# Nanobody substitutions at the HypA interface

The target was hydrogenase nickel incorporation protein HypA, from Gammaproteobacteria.

Target sequence: MHESGLITALLRQVEAQARAASASRVVGIELWVGALCGFSEAHLREHFAHEAQGSLAENAMLSVACSEDITHPDAAHLMLRSIEIR

Starting nanobody, numbered sequentially along the chain: QVQLQESGGGLVQPGGSLRLSCAASGDTFSIISMGWYRQSPGKQRELVATINTGNITSHVYSVKGRFTISRENAKNAWYLQMNSLKPEDTGVYYCHALLRNRAGSWGQGTQVTVSS

This is the structural model for those sequences.
């Protein structure tokens, strides 16, 4: 399932951004979900919570914006916009 | 070598706004991330916000909703928009460039004072 590959890639981006900032915890994550990405918001939240267990992003608050524009150049992608760190 | 110069600091009342600028020169294509840090009197320098070449940002909780980092590639400039300023935000603000395959580069700092 390429959904789990997308969440794994997202978590790698989050960790890289947090490490660049020398953060100990990620407490918030802002995401944008393309219309062709194949996630419902509920499915995305469930997969993220599972994959983030034990990581520095465990229990981070997700802010999710879901696009319905199938013509968007990033329509097939899950995009990290920002993180909130501690 | 990358040289950074901050500007835009000053004295402002609580609730006010300031926009800090960080101008980069030299080998600016080596910059992979820019950050703003601040140092309050008697405290260690702390991270405020970062932005990478993909426009992914990070910020600390204490500035959430009040500070926004951005960049203008055409001018080799990065900005920190600071709104709803508090006395706790007083300090010297530095930009710091994370460079590809080498130690980062620091600016000289700009003073921000929020009067109380």
């Amino acid at each position: 399932m390429h959904e789990s590959g997308l969440i794994t890639a997202l978590l790698r981006q989050v960790e890289a951004q947090a490490r660049a900032a020398s953060a100990s915890r990620v407490v918030g994550i802002e995401l944008w979900v393309g219309a062709l990405c194949g996630f419902s918001e509920a499915h995305l939240r469930e997969h993220f919570a599972h994959e983030a267990q034990g990581s520095l992003a465990e229990n981070a608050m997700l802010s999710v914006a879901c696009s319905e524009d199938i013509t968007h150049p990033d329509a097939a992608h899950l995009m990290l916009r920002s993180i909130e760190i501690r | 070598q990358v040289q950074l110069q901050e500007s835009g600091g000053g004295l402002v009342q609580p609730g006010g706004s300031l926009r800090l600028s960080c101008a980069a020169s030299g080998d600016t294509f080596s910059i992979i991330s820019m950050g703003w840090y601040r140092q309050s009197p008697g405290k260690q320098r702390e991270l405020v916000a970062t932005i990478n070449t993909g426009n992914i940002t990070s910020h600390v909780y204490s500035v959430k909703g009040r500070f926004t980092i951005s960049r203008e590639n055409a001018k080799n400039a990065w900005y920190l928009q600071m709104n709803s300023l508090k006395p706790e935000d007083t300090g010297v603000y530095y930009c710091h460039a994370l460079l590809r395959n080498r130690a980062g580069s620091w600016g000289q700092g700009t003073q921000v004072t929020v009067s109380s």

All structures and effects described here were predicted by computation, and none was measured.

## CDR2 and the target strand

S58D, within the nanobody's binding region, was predicted to strongly disfavor binding compared with the starting design, the first reference. S58 in CDR2 had rested against target I83, whereas the variant could not be placed reliably. A charged carboxylate was probably a poor neighbor for that nonpolar side chain.

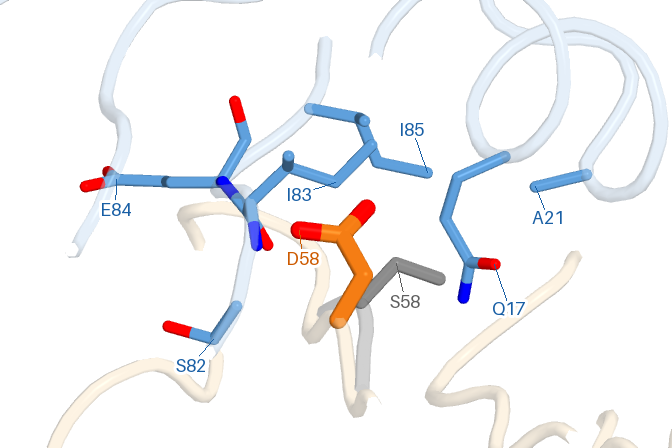
S58D overlaid on the reference pose near target Q17, A21, I83 and I85, with the old side chain gray, the new one orange and target residues blue. These views use one predicted model apiece and draw its polar contacts as dashes; the text goes by what most predictions agree on, which may be fewer bonds.

Binding was modelled for T57Y, which hurt it badly. The backbone of T57 had hydrogen-bonded to that of target R81 and I83, pairing CDR2 with a target strand. With tyrosine, no dependable binding mode emerged, perhaps because the large ring fitted that pairing poorly.

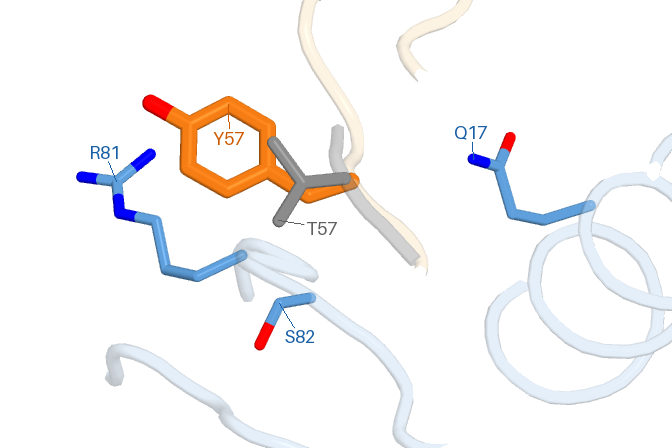
T57Y beside target Q17, R81 and S82.

For N55R + I56L + T57S, the predicted binding outlook was strongly negative. In the reference, N55 grazed target R81, I56 touched L80 and Q17 while hydrogen-bonding to Q17 through its backbone, and T57 paired with the strand. The variant's placement was uncertain, and no single substitution could be blamed.

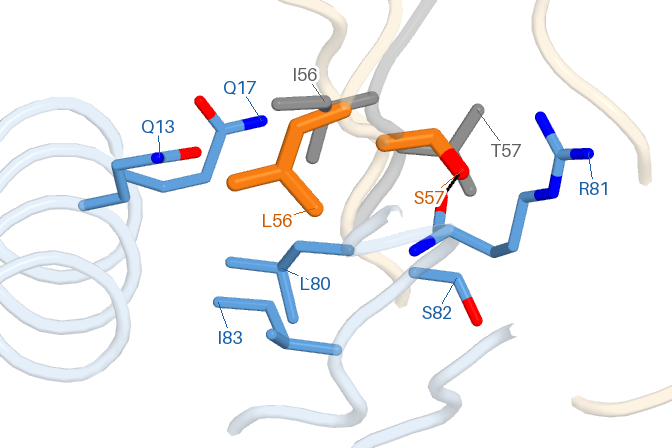
I56L and T57S among target Q17, L80, R81, S82 and I83.

I'd call N55H + S58G + L98I a predicted loser for binding. Position 55 still only brushed target R81, as CDR3 position 98 did A20. Glycine reduced the contact with target I83 to a light touch, and framework Y61 lost its backbone bond to target I85. Removing the side chain at 58 may have loosened the interface, though that change was not isolated.

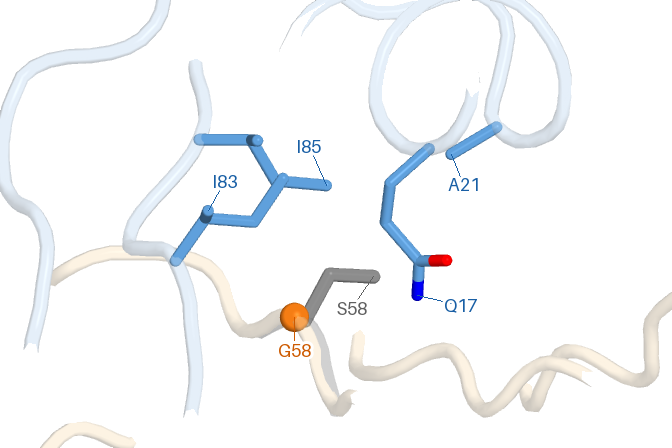
S58G facing target Q17, A21, I83 and I85.

Relative to the reference, S58I greatly strengthened the predicted association. Serine had lain against target I83 alone, but isoleucine also reached I85 in the strand and Q17 in a helix. Nanobody T50 and I56 lost their hydrogen bonds to Q17, and L47 left target A21. Filling the largely nonpolar space between helix and strand apparently outweighed those losses. This design became the reference.

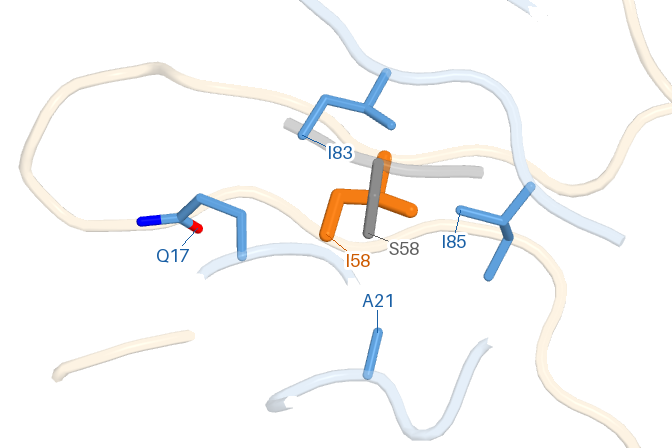
S58I facing target Q17, A21, I83 and I85.

## CDR1 and the strand-pairing residues

S33K + T57I + H59F was predicted to favor binding. I57 kept its backbone bonds and added side-chain contact with target S82. F59 retained histidine's backbone pairing with target I83 and I85 and its contact with E84, and also leaned on I83. In CDR1, K33 skimmed target A20, where serine had made no steady contact. Better coverage of the strand was a plausible reason, although the credit could not yet be divided. All three substitutions joined S58I in the new reference.

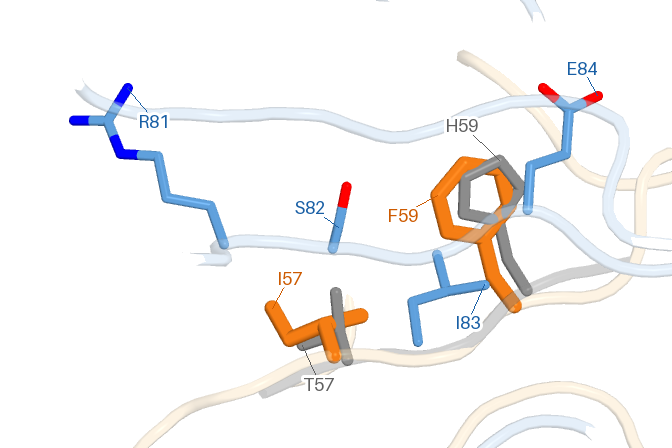
H59F and T57I along target R81, S82, I83 and E84.

Binding was modelled for N55K + I58L + F59Y, which hurt it. K55 remained at the fringe of target R81, and L58 no longer reached Q17. Y59 kept the backbone pairing but lost the ring's contacts with target I83 and E84, while the salt bridge from framework K64 to E84 disappeared. Even conservative changes seemed able to disturb the fit.

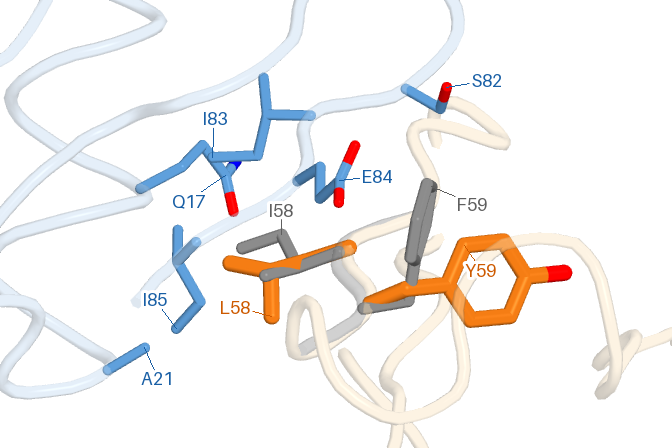
I58L and F59Y near target Q17, A21 and S82 through I85.

The computed outlook for I57V + I58L + F59L was strongly negative. V57 preserved the contacts of isoleucine, but L58 lost target I83, and L59 lost its side-chain contacts with I83 and E84. All three residues stayed hydrophobic and the backbone pairing survived, which suggested that shape mattered too.

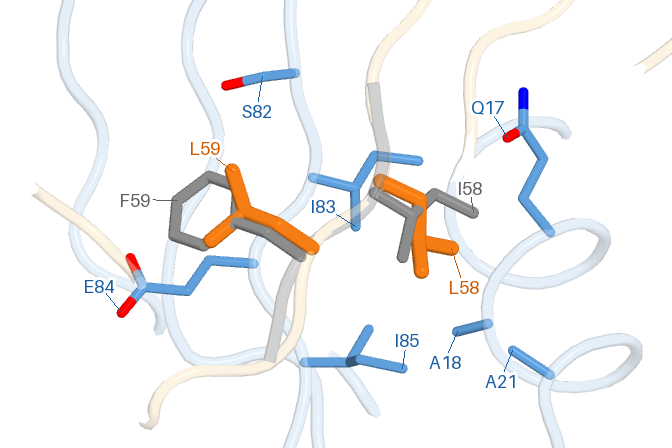
I58L and F59L near target Q17, A21, I83, E84 and I85.

I'd call K33E a predicted loser by a wide margin. Lysine had only grazed target A20, and glutamate only grazed Q17, so the contacts did not explain the drop. The charge reversal might have mattered, but this did not show that lysine improved on the original serine.

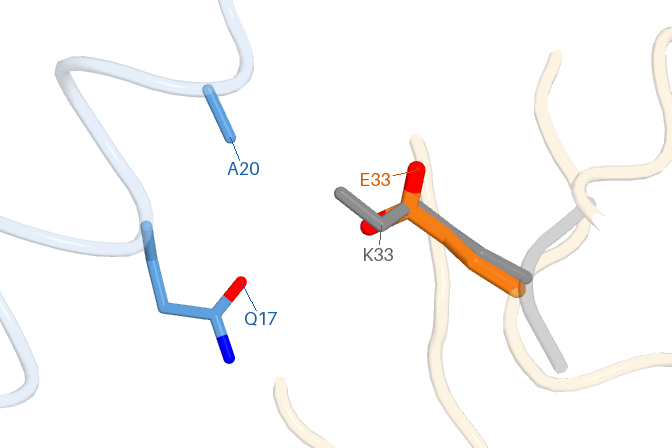
K33E near target Q17 and A20.

## Side chains along the strand

Relative to the reference, I57T greatly weakened the predicted association. The restored threonine kept the strand pairing and hydrogen-bonded to target S82, in place of isoleucine's packing. However, I58 lost target A21, and F59 lost its side-chain contacts with I83 and E84. This reversal isolated the value of I57, which seemed to help seat its neighbors. Extra hydrogen bonds did not compensate.

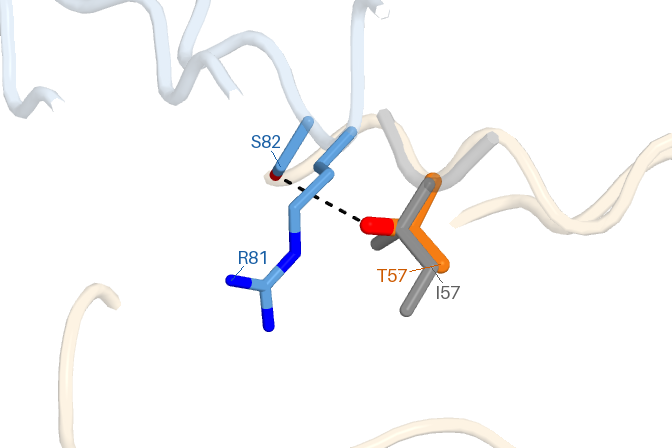
I57T beside target R81 and S82.

F59W was predicted to strongly disfavor binding. Tryptophan maintained the backbone bonds and touched target E84, but it gave up the side-chain contact with I83, and the salt bridge from nanobody K64 to E84 was lost. The larger ring probably could not sit as phenylalanine had.

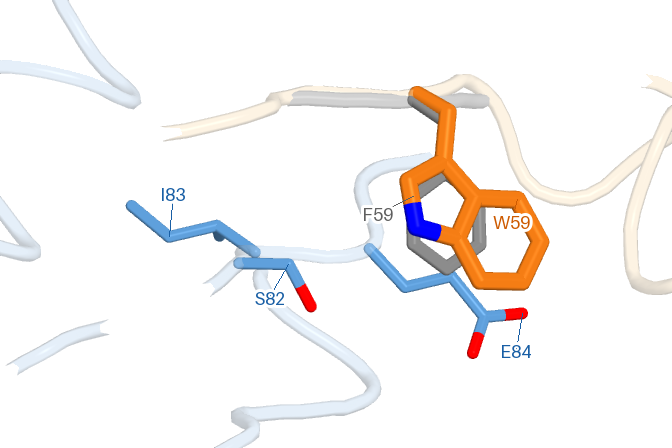
F59W over target S82, I83 and E84.

Binding was modelled for F59K, which hurt it severely. Lysine also kept the backbone bonds and lost the side-chain contact with target I83. It lay against acidic E84 without forming a salt bridge, and nanobody Y61 traded contact with target R86 for V27. A flexible, charged chain appeared to be a poor replacement for the flat ring.

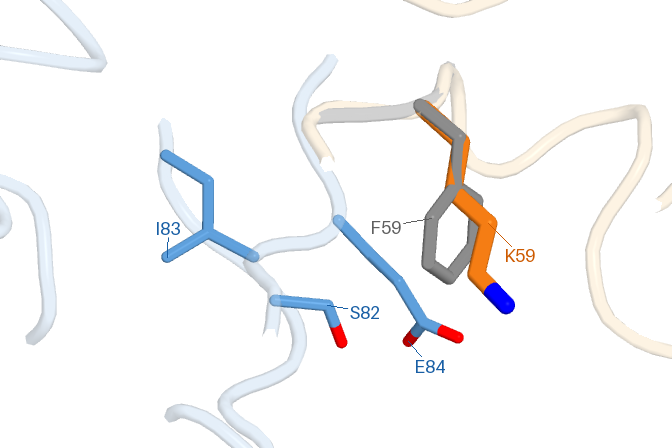
F59K over target S82, I83 and E84.

## CDR2 between helix and strand

For I56H + I57Y + I58L, the predicted outlook was strongly negative. The three isoleucines had covered target L80, S82 and the space between helix and strand, and without them the complex could not be modelled with confidence. Tyrosine at 57 and leucine at 58 had each appeared in earlier unfavorable designs, but their shares here were unknown.

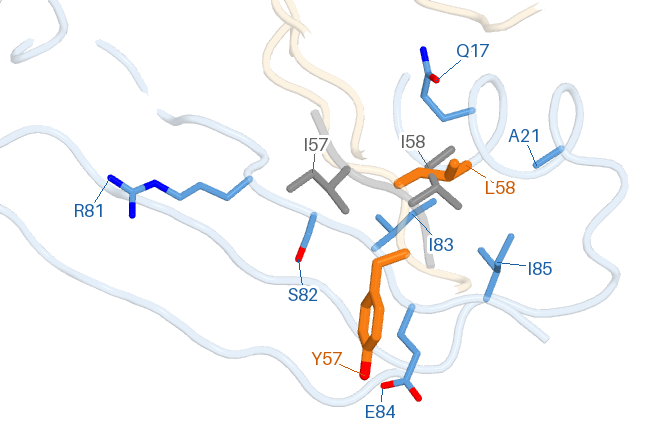
I58L and I57Y near target Q17, A21 and R81 through I85.

I'd call N52L + I58V + F59Y a heavy loser for predicted binding. In CDR2, L52 made fuller contact with target Q17 than asparagine had. The shorter V58, however, kept only target I83 and I85 and lost the helix residues Q17 and A21. Y59 again held the backbone pairing without phenylalanine's side-chain contacts. The losses plausibly outweighed the gain at 52.

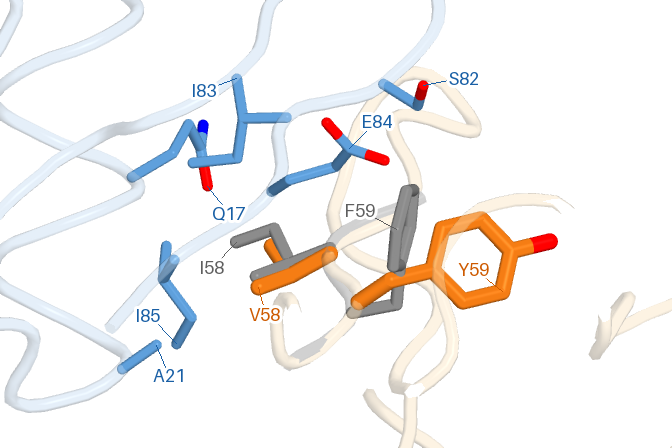
F59Y and I58V near target Q17, A21 and S82 through I85.

Relative to the reference, K33L + I57P + I58Y greatly weakened the predicted association. No trustworthy arrangement replaced the light touch of K33 on target A20 or the close fit of I57 and I58. Proline lacks the backbone NH used in strand pairing, and tyrosine may have been too bulky at 58, but neither explanation was tested alone.

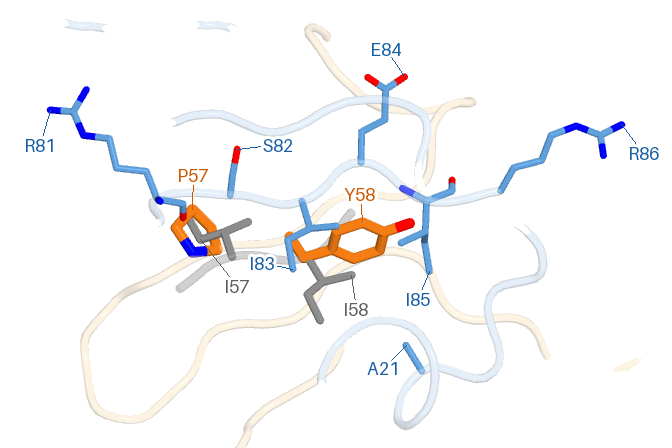
I58Y and I57P overlaid on the reference pose near target A21 and R81 through R86.

I56Q + I57H + F59N was predicted to strongly disfavor binding. Polar side chains replaced the nonpolar ones that had covered target L80, S82, I83 and E84, and the model found no convincing placement. All three new residues could in principle form backbone bonds, so the lost nonpolar contact was a plausible cause.

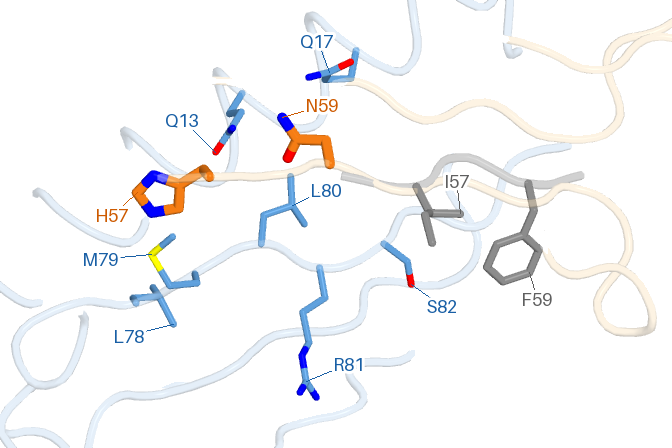
F59N and I57H overlaid on the reference pose near target Q17, L80, R81 and S82.

## The whole interface

The best design carried S33K + T57I + S58I + H59F. It had a confidently modelled interface and was predicted to bind far better than the starting nanobody.

Its sequence: QVQLQESGGGLVQPGGSLRLSCAASGDTFSIIKMGWYRQSPGKQRELVATINTGNIIIFVYSVKGRFTISRENAKNAWYLQMNSLKPEDTGVYYCHALLRNRAGSWGQGTQVTVSS

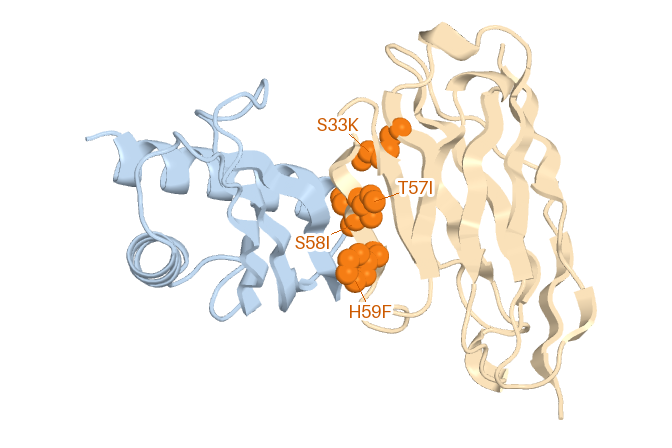
The final complex, with the target pale blue, the nanobody pale orange and side chains that differ from the start as orange spheres.

The predictions favored a binder that paired its backbone with target R81, I83 and I85, through positions 57, 59 and 61, and covered that strand with well-fitted nonpolar side chains. Isoleucine at 58 bridged target Q17 and A21 in the helix to I83 and I85 in the strand. Isoleucine at 57 lay on target S82, and phenylalanine at 59 covered I83 and E84. Nanobody I56 against target L80, Y61 against E84 and R86, and the salt bridge from K64 to E84 completed the interface, though none of these residues was varied alone.

The single substitutions argued against aspartate at 58, threonine or tyrosine at 57, tryptophan or lysine at 59, and glutamate at 33. Leucine or valine at 58, tyrosine or leucine at 59, and proline at 57 fared poorly too, but were tried only in combinations. Overall, the predictions favored close nonpolar fit around an intact strand pairing over added bulk, charge or side-chain hydrogen bonds.